# Changes to a nanobody against a Sphingomonas VRR-NUC domain-containing protein

Target, a VRR-NUC domain-containing protein from Sphingomonas (possibly a single domain of it): MTRIRRQSPPKLAERPIQRANIQLLAMMGCHAVHTPNGSHLAGDAVARAKQTAALKGDGVRPGFPDLTVLDQRQPRVGFMEVKREGRVDLDPDQVWWRDELQRLGFPWALVNTPDGGAVALRSWGWR

Starting nanobody: EVQLVESGGGLVQPGGSLRLSCAASGFTINKKDVIHWVRRAPGKGEELVARLVPLIDYTYYADSVKGRFTISADISKNTAYLQMNSLRVEDTAVYYCARGEIYIGGGIVYYPIDHWGQGTLVTVSS

This is the structural model for those sequences.
């Protein structure tokens, strides 16, 4: 007897998940602001190295969370890293920022579903 | 043991309606549970049709079914439902109910599917 093994549903890419969370958080009374981290650079390795150095000089930090979340009800801020569906791993820069933001007393979450940001707000006690 | 049993499938004409049921046992559906309906059409991969996230009072629908399908749950019967209206031939598929428990640890928000039903066949045909 052979049974076809069920597979997980097709996984959403990061961009649709980020957009969905921005929209849902807005409906819940939060501004979710995307903070660029320099991951989309054109050209060969030399060109990308020059762009990276320029961005770093301008204060862009690798691994900083994708979303800065501002509560419209109280003067508080939190941060959300967005991953494609099913992914929970962090690179070293992202780990450093998670640890540093939490050390400073800011809430931090990783979300990988269209509704994960709303669940994060609940866990922060904001809603 | 956690189990999900789908029922309510069958043969229906285009424009018709069906209500699928997903009876849960081994756990009681609560705010920490995320209920999914997933379908697999012949020769195609799986498509997430609908998701119920009771913790935040939220429902998701695929664009292909939005406005025609409604996911819900009746806690007193420990059962989730998928109401399918205005059915089309392309809705023909095996429909699976699935569950994921919300996990929040170290700031990570995660609720992967951990249990699947066996499926119920819906055939939309003249």
């Amino acid at each position: 007897m052979t049974r076809i093994r069920r597979q997980s549903p097709p996984k959403l890419a990061e961009r649709p998940i980020q957009r969905a969370n921005i929209q849902l958080l807005a409906m819940m009374g939060c501004h979710a602001v995307h903070t660029p981290n320099g991951s989309h650079l054109a050209g060969d390795a030399v060109a990308r190295a020059k762009q990276t150095a320029a961005l770093k000089g301008d204060g862009v930090r690798p691994g900083f969370p994708d979303l800065t979340v501002l509560d419209q009800r109280q003067p508080r801020v939190g941060f959300m890293e967005v991953k494609r569906e099913g992914r929970v791993d962090l690179d070293p820069d992202q780990v450093w920022w998670r640890d540093e933001l939490q050390r400073l007393g800011f809430p931090w979450a990783l979300v990988n579903t269209p509704d994960g940001g709303a669940v994060a707000l609940r866990s922060w006690g904001w809603r | 043991e956690v189990q999900l049993v789908e029922s309510g499938g069958g043969l229906v004409q285009p424009g018709g309606s069906l209500r699928l049921s997903c009876a849960a046992s081994g756990f009681t559906i609560n705010k920490k549970d995320v209920i999914h309906w997933v379908r697999r059409a012949p020769g195609k991969g799986e498509e997430l049709v609908a998701r119920l996230v009771p913790l935040i009072d939220y429902t998701y629908y695929a664009d292909s079914v939005k406005g025609r399908f409604t996911i819900s749950a009746d806690i007193s019967k420990n059962t989730a439902y998928l109401q399918m209206n205005s059915l089309r031939v392309e809705d023909t598929a095996v429909y699976y109910c699935a569950r994921g428990e919300i996990y929040i640890g170290g700031g990570i928000v995660y609720y992967p599917i951990d249990h699947w039903g066996q499926g119920t066949l819906v055939t939309v045909s003249s």

The site centred on the target's Trp108–Val111 strand and the helix spanning Asp115–Ser123. The nanobody's CDR3 loop paired with the strand, its CDR2 loop lay against the helix, and its framework met the target's N-terminal segment.

All structures and binding effects described here came from computational prediction, not from experiments. Numbering is sequential along each chain rather than by an antibody scheme, and residues belong to the nanobody unless marked as the target's.

## Tyr110Phe and Tyr111His

This mutant was predicted to bind more weakly than the starting design, which remained the current lead. In CDR3, Phe110 rested on target Val88 as tyrosine had. His111 kept hydrogen bonds to target Thr113 and Asp115 but lost the one to the backbone of target Gly116, perhaps because histidine has a shorter reach. Arg51 also lost its salt bridge to target Asp115.

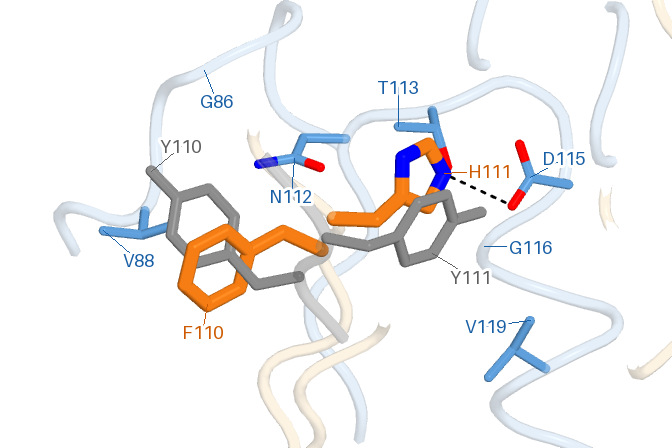
Tyr110Phe and Tyr111His, with old side chains in gray, new ones in orange, and target residues including Val88, Thr113, Asp115 and Gly116 in blue. Throughout, dashed lines are the polar contacts of just the one model drawn; the text counts only contacts that most of the models share.

## Arg51Lys and Ile56Val

With these CDR2 changes, the nanobody was predicted to bind more tightly, and it became the current lead. Arg51 had formed salt bridges with target Glu85 and Asp115, whereas Lys51 paired with the aspartate alone. The smaller Val56 still touched target Ala118 and Val119. A few CDR3 contacts disappeared, so the contacts did not readily explain the gain.

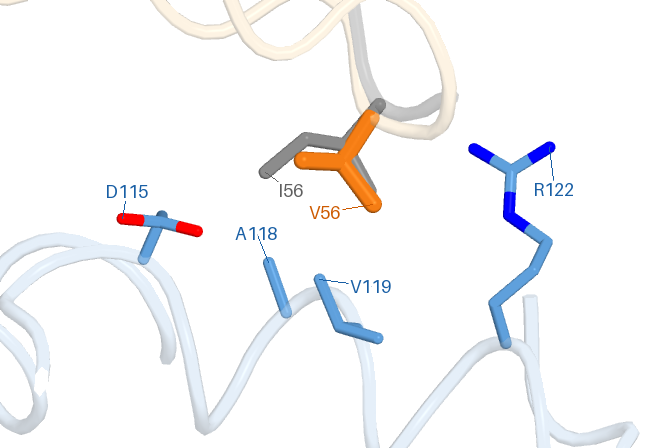
Ile56Val beside target Ala118, Val119 and Arg122.

## Val53Ile

Tighter binding was predicted for this CDR2 change, which was carried forward. Isoleucine lay against target Asp115 as valine had, but with one more carbon. Tyr111 gained a hydrogen bond to the backbone of target Gly116 and a contact with target Val119, while Ile104 reached target Ser123. The extra bulk may have helped seat CDR3 against the helix.

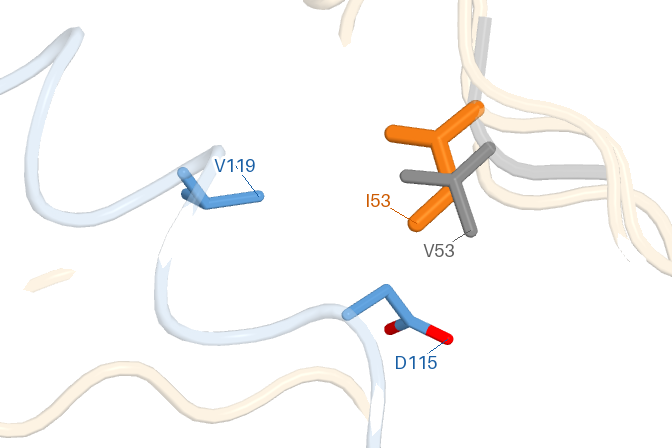
Val53Ile beside target Asp115 and Val119.

## Lys51Arg and Ile53Val

This double reversion was predicted to bind far more weakly than the current lead. Lys51 had both pressed against target Asp115 and paired with its charge, while Arg51 turned to target Glu85 instead. Val53 still met target Asp115, but Ile104 and Val109 lost contacts with the helix. Both changes were discarded.

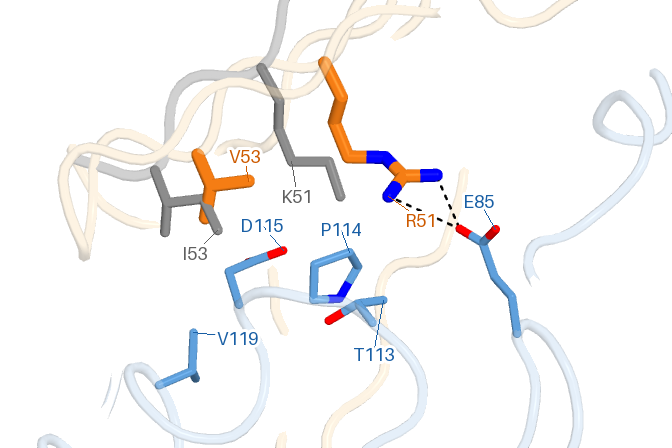
Lys51Arg and Ile53Val with target Glu85, Asp115 and Val119.

## Lys51Tyr and Ile102Tyr

Predicted binding fell sharply, and the mutant could not be placed reliably on the target. Tyrosine at 51 removed the charge that had paired with target Asp115, and tyrosine at 102, in CDR3, put a large ring where isoleucine had touched target Val119. Lost charge pairing or crowding could have been responsible.

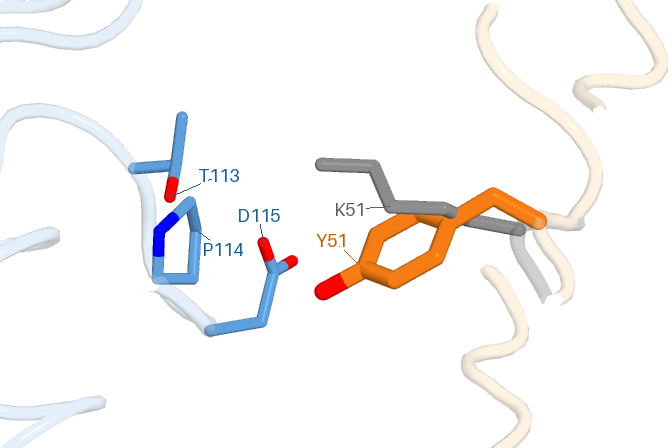
Lys51Tyr, laid onto the earlier design's pose, near target Thr113, Pro114 and Asp115.

## Val56Ile and Tyr110Asn

The mutant was predicted to bind more tightly and took over as the current lead. Ile56, the original residue, touched target Ala118, Val119 and Arg122 just as valine had. Asn110 kept the contact with target Val88 and added a hydrogen bond to target Asn112. Elsewhere, Ile104 left the helix and Lys31 came near the like charge of target Arg122. The short amide plausibly suited this partly polar target loop, though neither change was tested alone.

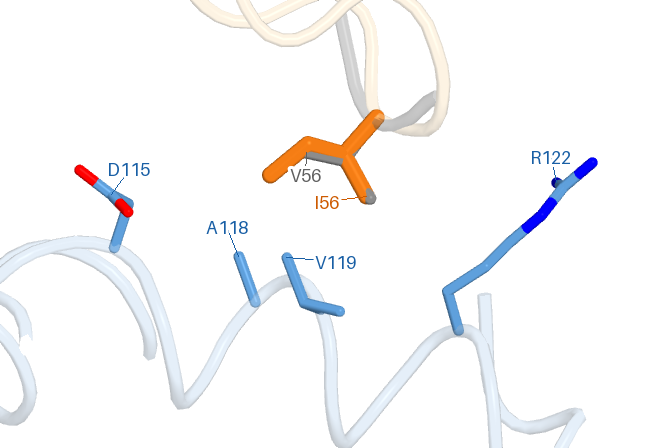
Val56Ile against target Ala118, Val119 and Arg122.

## Lys51Arg and Pro112Ser

Much weaker binding was predicted, with no dependable arrangement of the complex. Lys51 had been paired with target Asp115. Pro112 had made no consistent target contact, although its rigid ring may have shaped CDR3. This mutant could not separate the two effects.

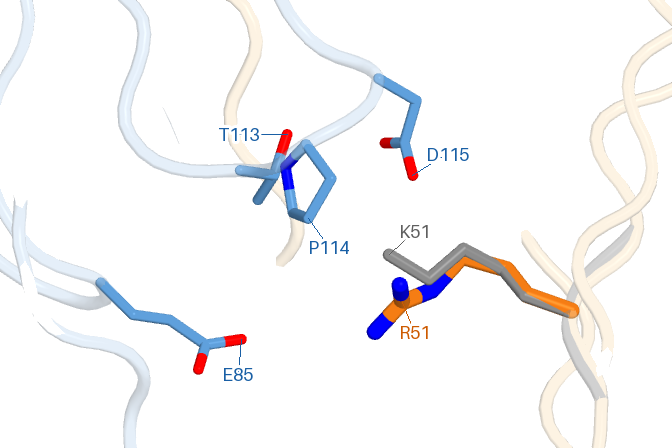
Lys51Arg, superimposed on the earlier design's pose, near target Glu85 and Asp115.

## Lys51Arg

On its own, this change was predicted to weaken binding greatly. Arg51 retained the salt bridge to target Asp115 but not lysine's close packing there, and Asn110 lost its hydrogen bond to target Asn112. Positive charge was evidently not enough. Arginine's broad guanidinium group may have fitted this spot less well than lysine's compact amine.

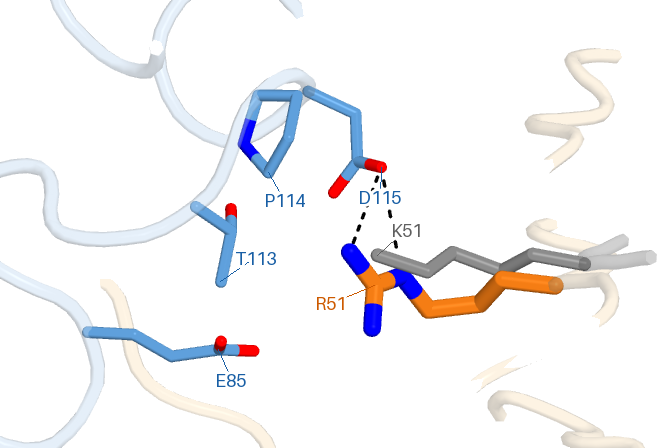
Lys51Arg with target Glu85, Thr113, Pro114 and Asp115.

## Ile56Leu and Tyr111Leu

The double leucine mutant was predicted to bind far more weakly than the current lead. Tyr111 had hydrogen-bonded to target Thr113, Asp115 and Gly116, which a leucine side chain cannot do, and Leu111 only grazed target Val88. The nanobody shifted, with Leu56 leaving target Ala118 and Val119 for target Ser123 and a backbone hydrogen bond to target Arg122. Loss of the tyrosine's network was a likely contributor.

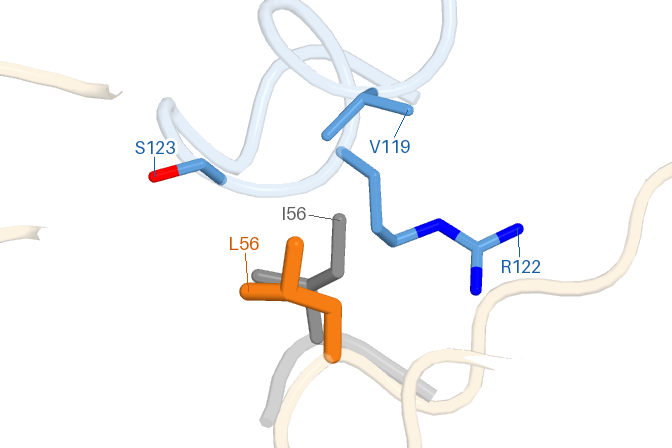
Ile56Leu near target Val119, Arg122 and Ser123, with the old binder laid onto the new pose.

## Leu55Glu and Asn110Ile

These changes brought a large drop in predicted binding. Leu55 in CDR2 had leaned on target Arg122, but glutamate found no stable partner despite its complementary charge. Ile110 had no side-chain amide, bonded to target Asn112 through backbone, and moved from target Val88 to Val119. The nanobody was displaced, taking Ile53 off target Asp115.

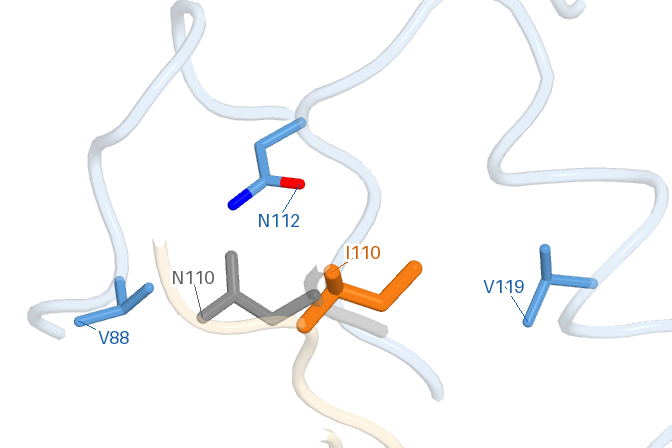
Asn110Ile among target Val88, Asn112 and Val119.

## Tyr58Gly and Gly106Ser

This mutant was predicted to bind more weakly. Removing the ring at 58 in CDR2 gave up contacts with target Leu24 and Asp115, and Ile56 lost touch with target Arg122. In CDR3, Ser106 merely brushed target Arg98, Gln102 and Trp108, as glycine had. The missing ring was the more visible cost, but serine could also have restricted the loop.

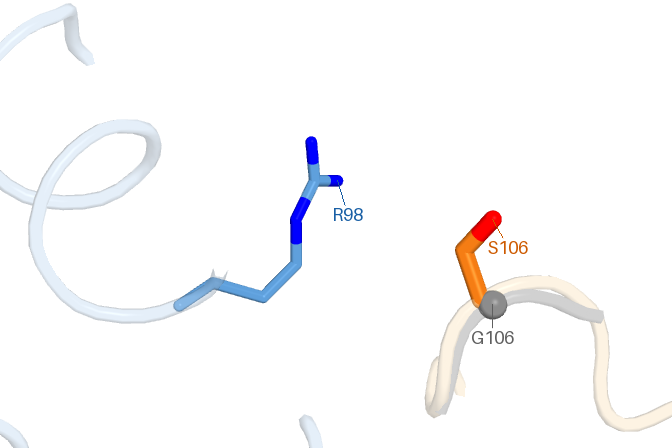
Gly106Ser near target Arg98.

## Gly106Val

Far weaker binding was predicted for this single change. Valine gained a firmer contact with target Gln102, while Val109 lost its contact with target Val111. These small differences hardly accounted for the size of the drop. Glycine may have allowed a backbone turn that residues with side chains, especially branched valine, adopt poorly.

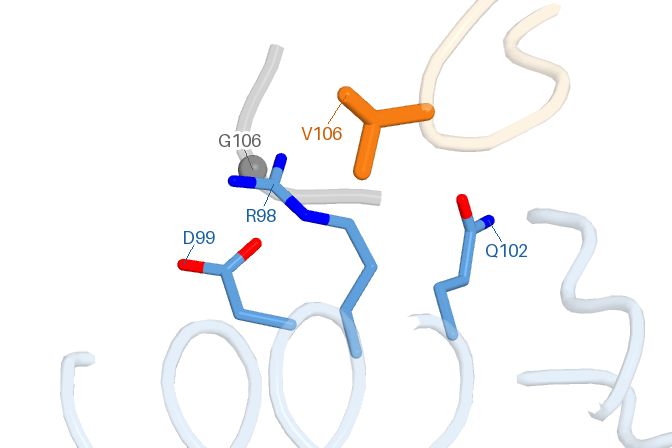
Gly106Val near target Arg98, Asp99 and Gln102, with the old binder overlaid on the new pose.

## Leu55Gln and Gly107Lys

Compared with the current lead, this mutant was predicted to bind much more weakly. Gln55 lost leucine's contact with target Arg122. Lys107 gained a salt bridge to target Asp99, a hydrogen bond to target Gln102 and packing against target Trp108, but sat near the positive target Arg98. Glycine's backbone hydrogen bond with target Leu110 disappeared and the nanobody moved. The new side-chain contacts apparently did not make up for these losses.

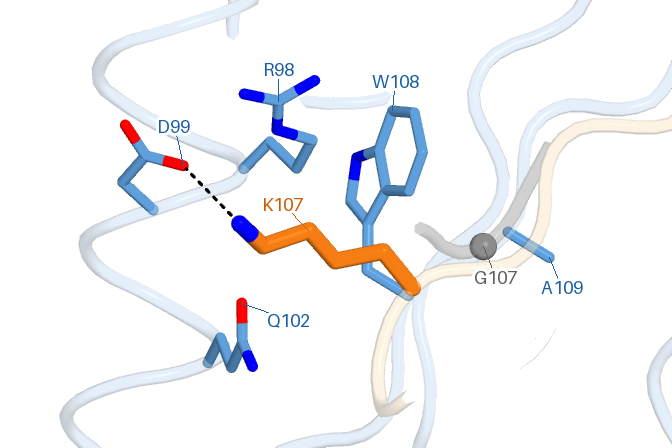
Gly107Lys among target Arg98, Asp99, Gln102 and Trp108.

## Ile56Tyr and Tyr58Glu

Binding was predicted to be far weaker, and no trustworthy complex emerged. Ile56 had fitted against target Ala118, Val119 and Arg122, where tyrosine may have been too bulky. Glu58 replaced a ring that had covered target Leu24 and Asp115 with a charge that could repel the aspartate.

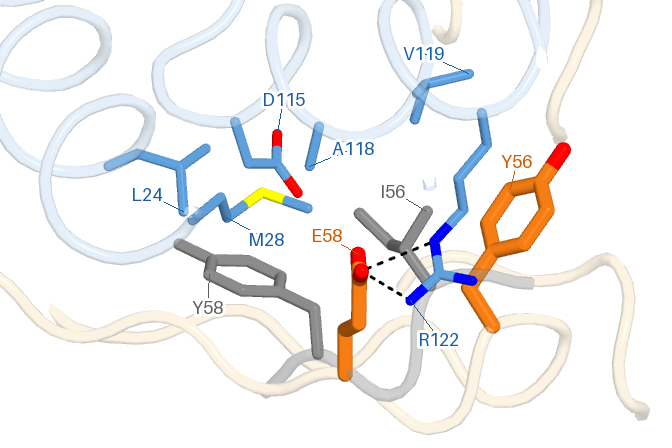
Ile56Tyr and Tyr58Glu with target Leu24, Asp115, Ala118, Val119 and Arg122.

## Ile56Ala and Gly107Trp

The mutant was predicted to bind far more weakly, and its position on the target was uncertain. Alanine offered less hydrophobic surface to the helix than isoleucine. Tryptophan put a very large side chain where glycine had paired with the backbone of target Leu110. Either change could have unsettled the interface.

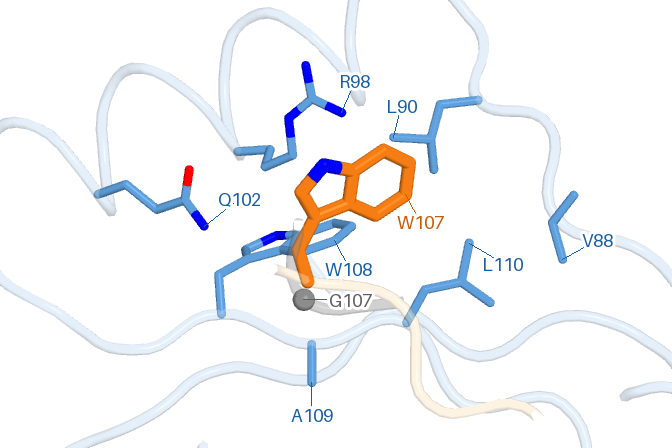
Gly107Trp, laid onto the earlier design's pose, near target Arg98, Gln102, Trp108 and Leu110.

## The resulting design

The best design overall came from the Val56Ile and Tyr110Asn mutant. It differed from the start by Arg51Lys, Val53Ile and Tyr110Asn, and was predicted to bind far more tightly than the start, with a confidently modelled interface.

Final nanobody: EVQLVESGGGLVQPGGSLRLSCAASGFTINKKDVIHWVRRAPGKGEELVAKLIPLIDYTYYADSVKGRFTISADISKNTAYLQMNSLRVEDTAVYYCARGEIYIGGGIVNYPIDHWGQGTLVTVSS

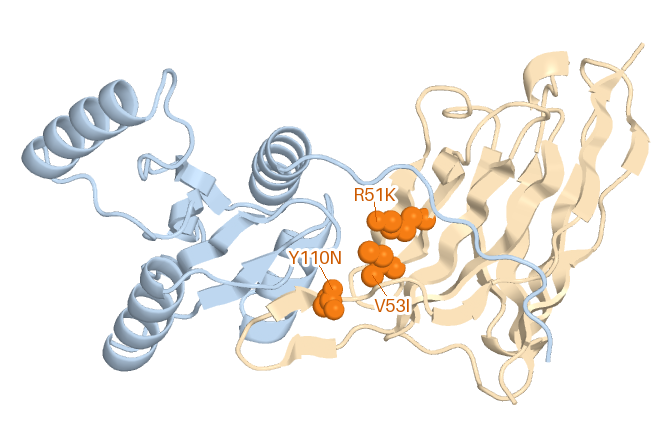
The whole final complex, with the target in pale blue, the nanobody in pale orange and the side chains that differ from the start as orange spheres.

## What this target wants from a binder

The predictions favored a close fit around target Asp115: lysine at 51 for the salt bridge, isoleucine at 53 for packing, and tyrosines at 58 and 111, the latter for its hydrogen bonds. Along the rest of the helix, they favored medium-sized aliphatic side chains at 55, 56 and 102.

At the target strand, the preferred designs kept Gly107 and Val109 paired with the backbone of target Leu110, with Ile108 packed alongside and glycine at 106. A short polar asparagine at 110 reached target Asn112.

The predictions disfavored arginine at 51, bulk at 106 or 107, polar residues at 55, and replacement of the tyrosine at 58 or 111. Only the preferences at 51, 53 and 106 rested on single changes; the others were inferred from paired changes or modelled contacts.